We started from a 65-residue minibinder modelled against HypA, a hydrogenase maturation factor from Aquificaceae.

Target: MHEFSIVQSLMGLIEKYVEEYNAKRVSRIVVSVGVLSGVEPHLLKIAFDTFKENTVADSAELILEIEKLTLRCLDCGMVSQKEELNVICPCCGSFNTIIEGGQDLLLKSLELEYEDEA

Starting design: VKTIILEFKEKRIMGMTGEILARIFRIIIDDMREARRKGKLTKKNLRNFLRLMRRDYDEYLRRSQ

The predicted pose of the binder on its target:
Amino acid sequence: MHEFSIVQSLMGLIEKYVEEYNAKRVSRIVVSVGVLSGVEPHLLKIAFDTFKENTVADSAELILEIEKLTLRCLDCGMVSQKEELNVICPCCGSFNTIIEGGQDLLLKSLELEYEDEA
Amino acid sequence: VKTIILEFKEKRIMGMTGEILARIFRIIIDDMREARRKGKLTKKNLRNFLRLMRRDYDEYLRRSQ
Repeated sequence: MHEFSIVQSLMGLIEKYVEEYNAKRVSRIVVSVGVLSGVEPHLLKIAFDTFKENTVADSAELILEIEKLTLRCLDCGMVSQKEELNVICPCCGSFNTIIEGGQDLLLKSLELEYEDEA
Repeated sequence: VKTIILEFKEKRIMGMTGEILARIFRIIIDDMREARRKGKLTKKNLRNFLRLMRRDYDEYLRRSQ
């Protein structure tokens, strides 16, 4: 399953930063899901919840943010976040555009916890 | 409990895949077909769509290294 492979990569990043910062665990993870990434958010959440057991993320909340398709128009200069998935400038109707956002799956933030002192 | 928050500008979880490029191409091709139906697929507009496809392919090559 594609989503399980993605979770494996995400867990690798989490473990890297937990170790680098000498943290005990992670409590909150924010991931941006581009509309063009092909990632199903609900399946990603299910896969994450399965993999997180008995890891540094065992009690972590996964927060998913959807990144819309973002276009830059080379004729009028407008940067637009698109509700409709096309490459047409919504301001001037130009076909002379470039895609600037919506294609990525990004780790946006990690909240790391440290052990309480006795 | 003591916590810190790490924030990342552009930490990608996965590389740009051929499936993502194919999805982008499908959107562009559908737009070309619609432009043709509306009589708006001029030589200039066709050139613009092709340049966008080339730009996205070059980006895919750059990000897959």

The binder's N-terminal strand paired with the target's strand around Lys108 to Leu112, laying binder Leu6 and Phe8 against target Tyr17. In the following loop, binder Ile13 sat among target Leu10, Val31, Leu105 and Leu107. Two binder helices covered a second surface, including target Leu36, Val87, Phe95 and Ile99.

All structures were predicted, and every effect on binding came from a model's scoring of the interface, not from measurement. Each candidate was built on and compared with the best design so far, the template.

## Candidate 1

The mutations p.Leu6Trp/p.Arg23Tyr/p.Ile28Trp/p.Asp56Gly were expected to hurt binding greatly. On the binder's strand, Trp6 kept its backbone pairing but lost Leu6's contact with target Tyr17. In the first helix, Tyr23 gave up a hydrogen bond to the backbone of target Leu36, while Trp28 added a contact with target Ile99. The bulky rings may have fitted poorly, and Gly56 may have weakened the second helix.

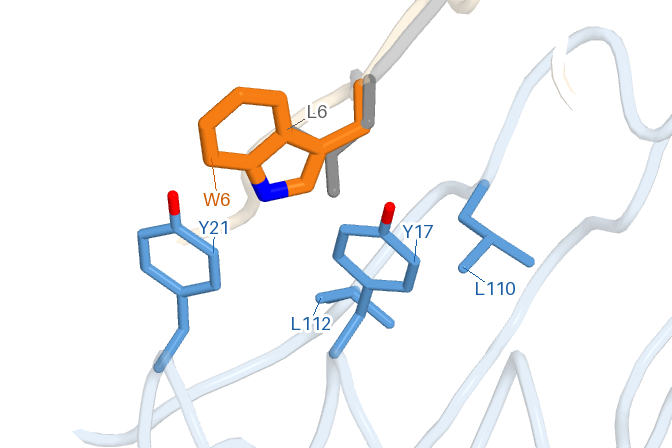
Binder p.Leu6Trp beside target Tyr17, Tyr21, Leu110 and Leu112, with the old side chain gray, the new one orange and target residues blue. Throughout, dashed lines are the polar contacts of just the one model drawn; only those that persist from model to model count as bonds in the text.

## Candidate 2

With p.Val1Tyr/p.Ile5Lys/p.Phe8Met/p.Arg12Leu, predicted affinity was lower. Met8 preserved Phe8's contacts, but Lys5 only grazed the target strand. Leu12 lost arginine's salt bridge to target Asp104 and moved onto the hydrophobic patch that binder Ile13 occupied in the template. Binder Lys11 also lost its hydrogen bond to target Tyr17, suggesting that the loop had slipped.

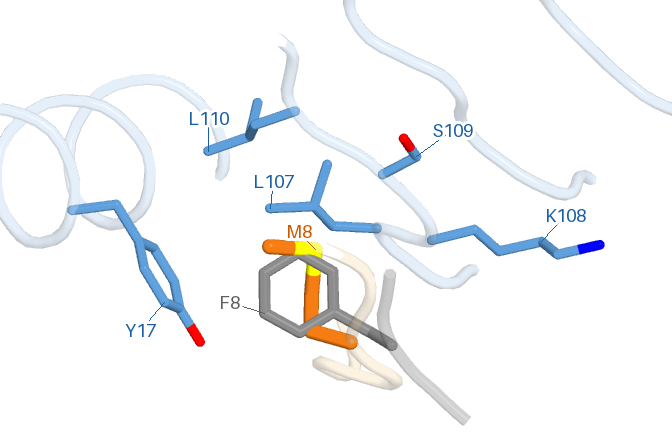
Binder p.Phe8Met with target Tyr17 and Leu107 to Leu110.

## Candidate 3

The combination p.Ile4Ala/p.Phe8Trp/p.Lys9Leu/p.Ile13Arg was far inferior by the score. The model could not place this binder reliably, so there were no new contacts to read. Putting a charge where Ile13 had nestled among the target's leucines was a plausible cause, although shrinking Ile4 and enlarging Phe8 could also have disturbed the strand.

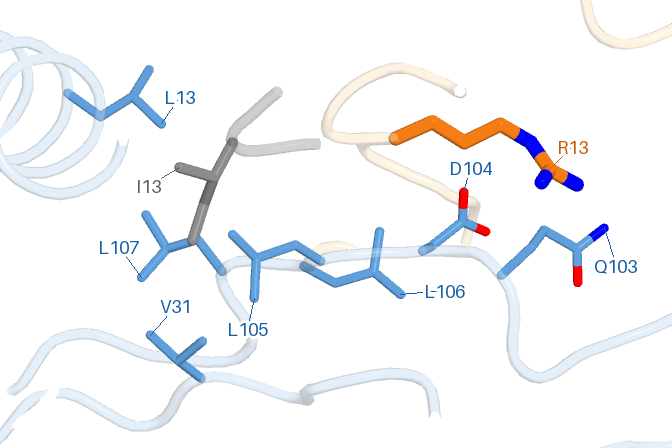
Binder p.Ile13Arg, laid onto the template's pose, with target Leu13, Val31 and Gln103 to Leu107.

## Candidate 4

A single mutation, p.Asp31Tyr, made predicted affinity much lower. From the first helix, Asp31 had touched the target loop at Asn86, Val87 and Ile88 and hydrogen-bonded to the Val87 backbone. Tyr31 made no lasting contact, and the binder shifted, losing contacts as distant as target Leu105. The ring apparently could not replace a short polar group against this loop.

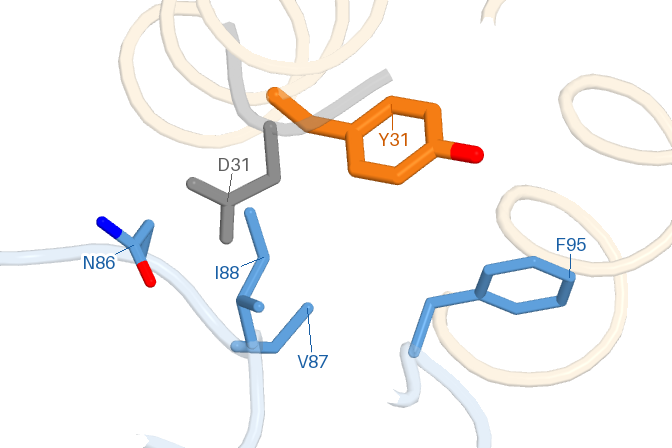
Binder p.Asp31Tyr with target Asn86, Val87, Ile88 and Phe95.

## Candidate 5

Next, p.Val1Ser/p.Phe8Lys/p.Lys9Arg/p.Ile24Met proved far inferior by the score. Lys8 abandoned phenylalanine's site by target Tyr17 and Leu110 for a salt bridge with target Asp104. The strand slid two residues out of register, so that binder Ile4 paired with target Leu110 instead of Leu112. Met24 also lost contact with target Leu36. Removing the hydrophobic anchor at position 8 may have let the strand slide.

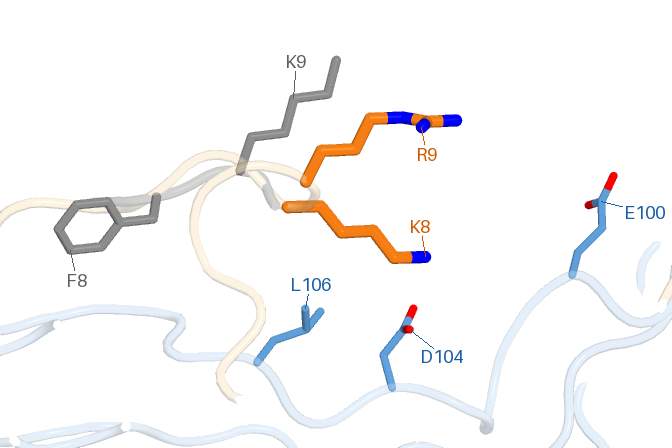
Binder p.Phe8Lys/p.Lys9Arg, with the old binder laid onto the new pose, near target Glu100, Asp104 and Leu106.

## Candidate 6

For p.Leu6Arg/p.Ile20Thr/p.Asp31Phe/p.Lys40Met, the expected harm to binding was large. Arg6 held the strand pairing but lost leucine's packing against target Tyr17 and Leu112. Phe31 reached target Ile88 and Phe95 but lacked the hydrogen bond to Val87. Thr20 traded target Ser37 for Leu36 and Gln103. I suspected positions 6 and 31, though neither mutation was tested alone.

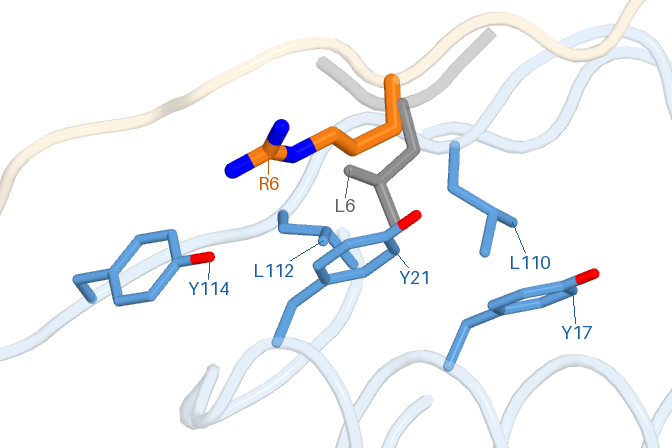
Binder p.Leu6Arg with target Tyr17, Tyr21, Leu110, Leu112 and Tyr114.

## Candidate 7

Predicted affinity was lower for p.Lys2Tyr/p.Thr3Trp/p.Phe8Met/p.Leu52Lys. New contacts did appear: Trp3 hydrogen-bonded to target Ser27, and Lys52, in the second helix, to the backbone of target Thr97. But Met8 no longer reached target Tyr17, and binder Ile4 lost its packing against target Tyr21 and Leu112. The added polar bonds perhaps failed to make up for a more loosely packed strand.

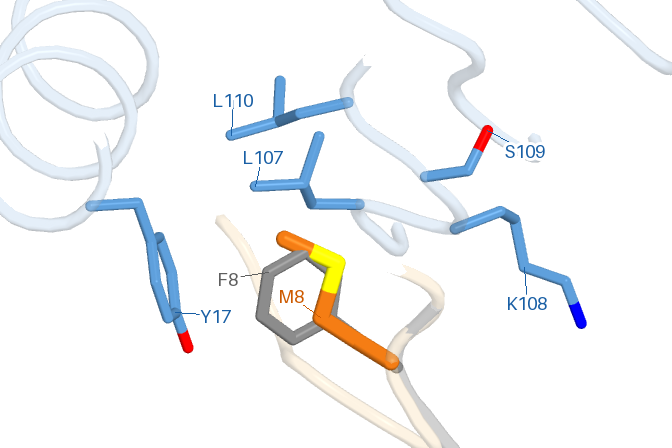
Binder p.Phe8Met alongside target Tyr17 and Leu107 to Leu110.

## Candidate 8

The set p.Lys2Asn/p.Asp31Gln/p.Phe49Val/p.Leu52Ser was expected to hurt. Gln31 retained the hydrogen bond to target Val87 but lost touch with Asn86. In the second helix, Val49 and Ser52 both let go of target Val87, and Ser52 also left Ile98. Shrinking both neighbours together may have left too little hydrophobic cover there.

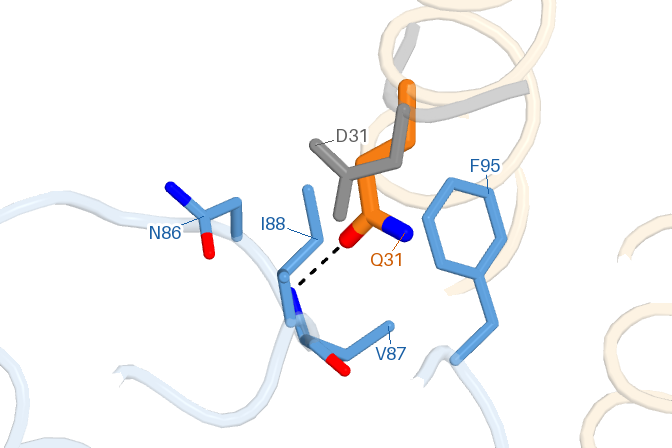
Binder p.Asp31Gln with target Asn86, Val87, Ile88 and Phe95.

## Candidate 9

By the score, p.Phe8Leu/p.Ile13Lys/p.Asn45Ser/p.Phe49Leu was far inferior. No dependable binding pose emerged. As in candidate 3, a positive charge had replaced Ile13 at the target's hydrophobic patch, where burying it would be costly. Both candidates also altered binder Phe8, however, so the cause remained an inference.

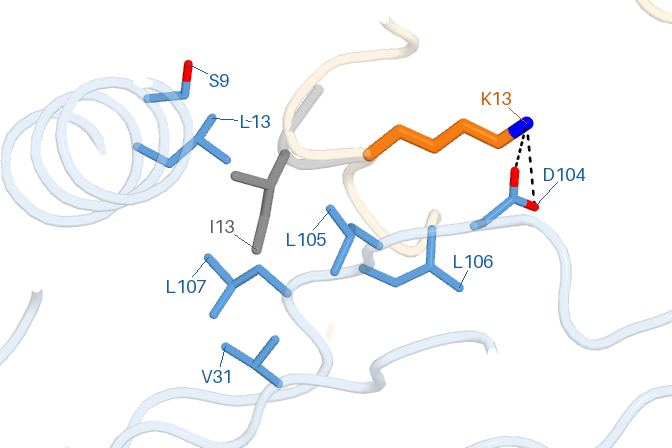
Binder p.Ile13Lys with target Ser9, Leu13, Val31 and Asp104 to Leu107.

## Candidate 10

The mutations p.Arg23Lys/p.Asn48Glu/p.Phe49Asn/p.Leu52Phe gave a much lower predicted affinity. Asn49 exchanged packing against target Val87 and Phe95 for a hydrogen bond to the Phe95 backbone. Phe52 kept target Ile98 but also lost Val87, and Lys23 lacked arginine's hydrogen bond to target Leu36. A polar residue at position 49 probably suited this greasy surface poorly.

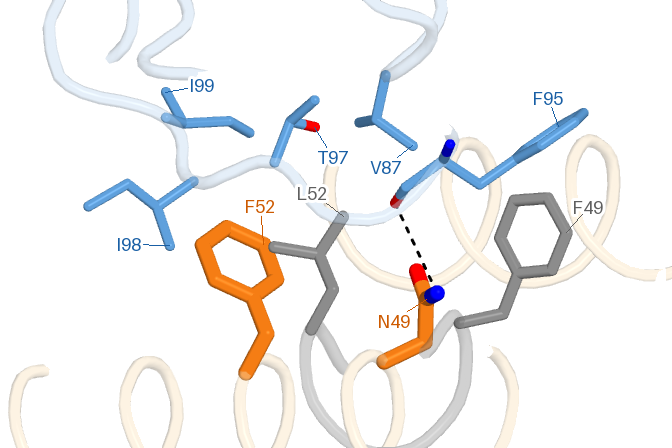
Binder p.Phe49Asn/p.Leu52Phe with target Val87, Phe95 and Thr97 to Ile99.

## Candidate 11

On its own, p.Arg23Ile left predicted affinity essentially unchanged. Ile23 still lay against target Leu36, without arginine's hydrogen bond to that backbone. The bond therefore seemed dispensable, and the starting design remained the template.

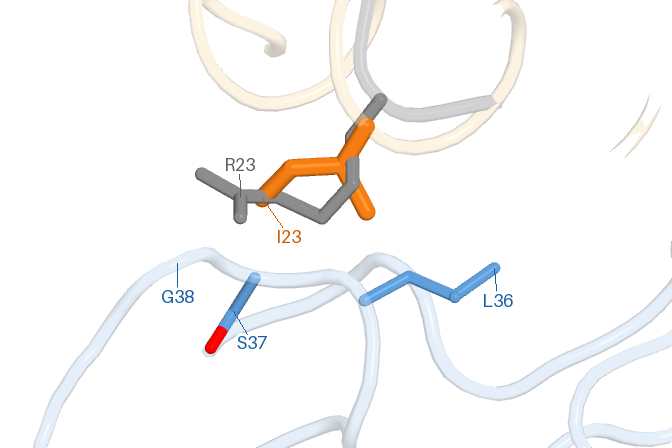
Binder p.Arg23Ile with target Leu36, Ser37 and Gly38.

## Candidate 12

The mutation p.Asp31Glu was inferior by the score. Glu31 kept the charge and still touched target Asn86, Val87 and Ile88, but the backbone hydrogen bond disappeared. Binder Ala35 also lost target Phe95, and binder Ile4 lost target Tyr21 and Leu112. One extra methylene apparently misplaced the carboxylate.

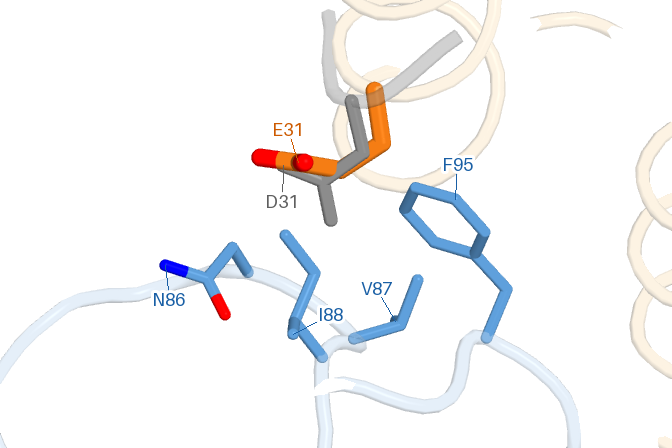
Binder p.Asp31Glu with target Asn86, Val87, Ile88 and Phe95.

## Candidate 13

Taken alone, p.Phe49Leu was expected to help, and it gave us a new template. Leu49 kept target Phe95 but no longer reached Val87, while binder Asn48 gained a contact with Phe95. Other contacts vanished, including binder Leu52's with target Ile98 and binder Arg23's hydrogen bond. Leucine may have let the helix settle better against Phe95, but the contacts did not clearly explain the gain. The same mutation had been in candidate 9, whose other changes presumably masked it.

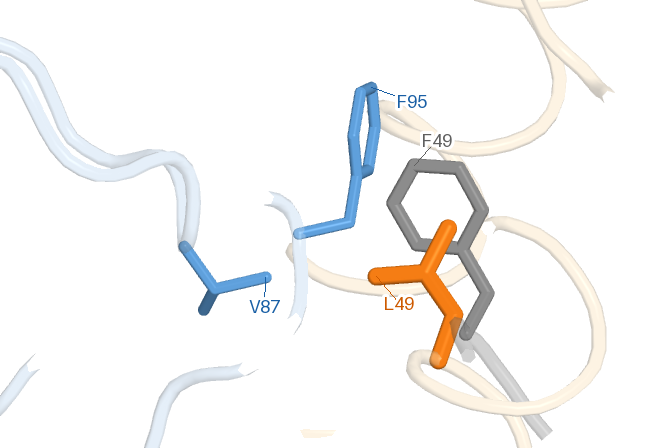
Binder p.Phe49Leu with target Val87 and Phe95.

## Candidate 14

With p.Lys2Ser on the Leu49 template, the score was about level. Ser2 made the same backbone hydrogen bond to target Tyr114 as lysine had. A main-chain interaction asks little of the side chain, which probably explained the tolerance. The template kept Lys2.

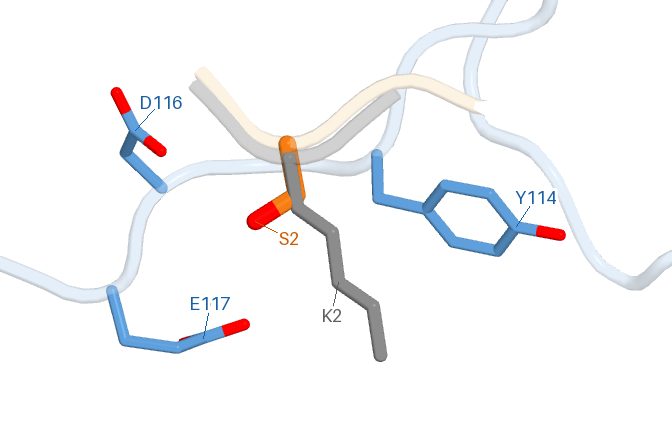
Binder p.Lys2Ser with target Tyr114, Asp116 and Glu117.

## Candidate 15

Repeated on the new template, p.Arg23Ile was expected neither to help nor to hurt. Arg23 had already lost its hydrogen bond, so isoleucine simply took over the packing against target Leu36. Binder Leu52 regained target Ile98 without evident benefit, and the template stood.

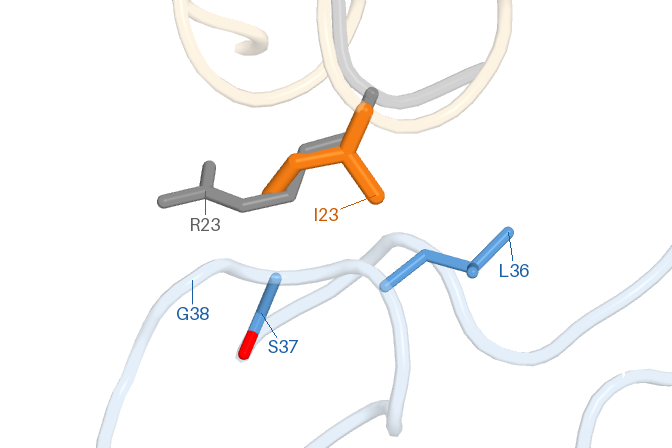
Binder p.Arg23Ile beside target Leu36, Ser37 and Gly38.

## Candidate 16

Predicted affinity stayed about the same with p.Lys11Phe. In the binder's loop, Phe11 removed a like-charge pairing with target Lys16, kept the backbone bond to target Leu107, and packed against target Tyr17 instead of hydrogen-bonding to it. Meanwhile binder Ile13 lost target Ser9 and Leu10. Gains and losses may have cancelled, and the mutation was not kept.

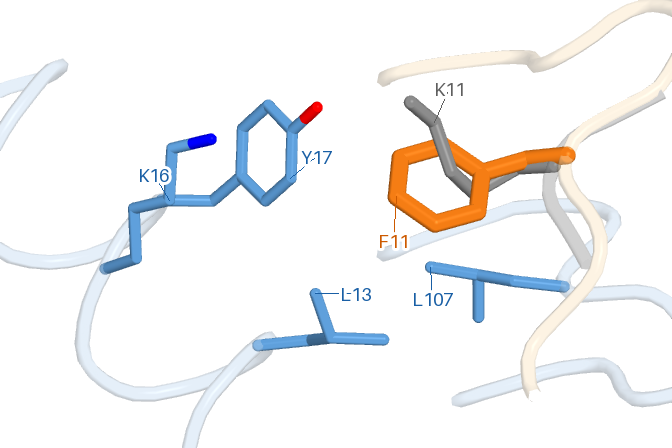
Binder p.Lys11Phe with target Leu13, Lys16, Tyr17 and Leu107.

## Candidate 17

The combination p.Lys2Leu/p.Asp31Arg/p.Leu52Phe/p.Asp56Ser was expected to hurt severely. Phe52 spread from target Val87 onto Thr97, Ile98 and Ile99, but Arg31 merely brushed the loop that aspartate had held. Binder Ile28 and Ala35 lost target Val87 and Phe95, respectively. Given the single mutations at position 31, the long arginine was the likeliest cause.

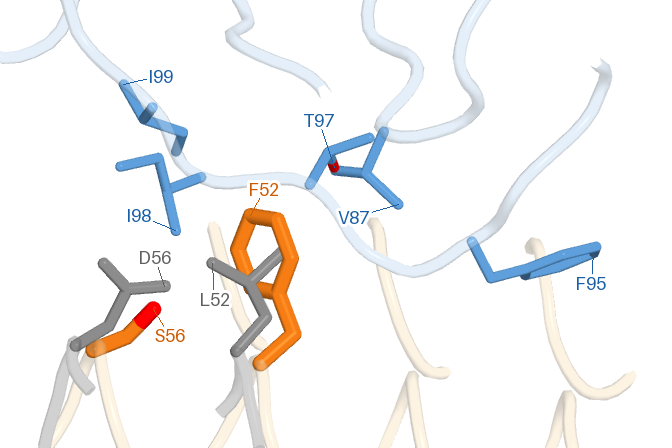
Binder p.Leu52Phe/p.Asp56Ser with target Val87, Phe95 and Thr97 to Ile99.

## Candidate 18

The set p.Thr3Lys/p.Ile20Thr/p.Arg23Ile/p.Glu59Lys was superior by the score and became the template. On the strand, Lys3 formed salt bridges with target Glu111 and Glu113, where threonine had only touched Glu113. In the first helix, Thr20 replaced packing against target Ser37 with hydrogen bonds to the Leu36 and Ser37 backbones. In the second, Lys59 bonded to the backbone of target Ile99, whereas glutamate had made no stable contact. Since Ile23 alone had been neutral, the gain probably came from among these three.

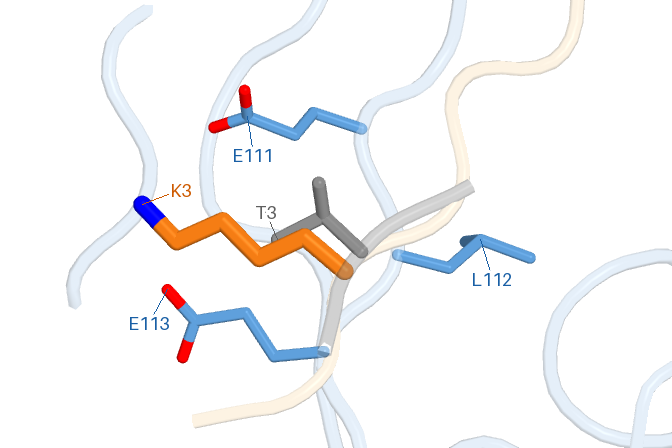
Binder p.Thr3Lys with target Glu111, Leu112 and Glu113.

## What the predictions favored

Candidate 18 was the best design overall, far superior to the start by the score, with a confidently predicted interface. It carried p.Thr3Lys/p.Ile20Thr/p.Arg23Ile/p.Phe49Leu/p.Glu59Lys.

Final design: VKKIILEFKEKRIMGMTGETLAIIFRIIIDDMREARRKGKLTKKNLRNLLRLMRRDYDKYLRRSQ

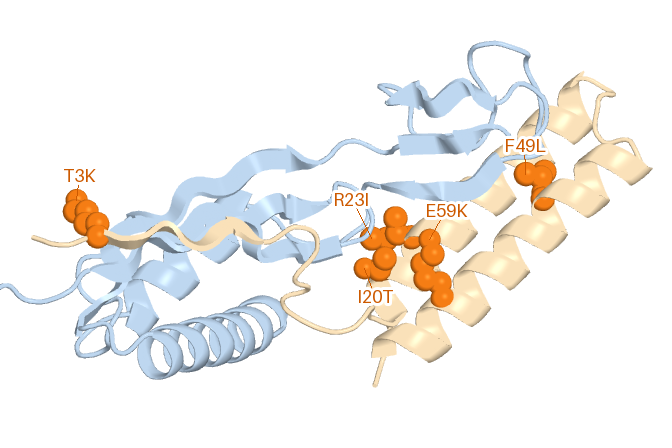
The final complex, with the target pale blue, the binder pale orange and side chains that differ from the start as orange spheres.

The predictions favored a binder strand paired in register with the target's, with Leu6 and Phe8 against target Tyr17 and Ile13 in the patch around target Leu105 and Leu107. Candidates with charges at those three binder positions all fared badly, although always with other mutations present. Binder position 31 wanted aspartate, short enough to sit against the target loop and bond to the Val87 backbone. Position 49 did best with leucine, a medium-sized hydrophobic residue, against target Phe95.

Around that core, the predictions favored, as a group, lysine at binder position 3 facing target Glu111 and Glu113, and threonine at 20 and lysine at 59 bonding to target backbone. Binder positions 2, 11 and 23 each tolerated a very different side chain. The things to avoid were charge in the hydrophobic sites, anything longer than aspartate at position 31, and small or polar replacements across positions 49 and 52 that left target Val87 and Phe95 poorly covered.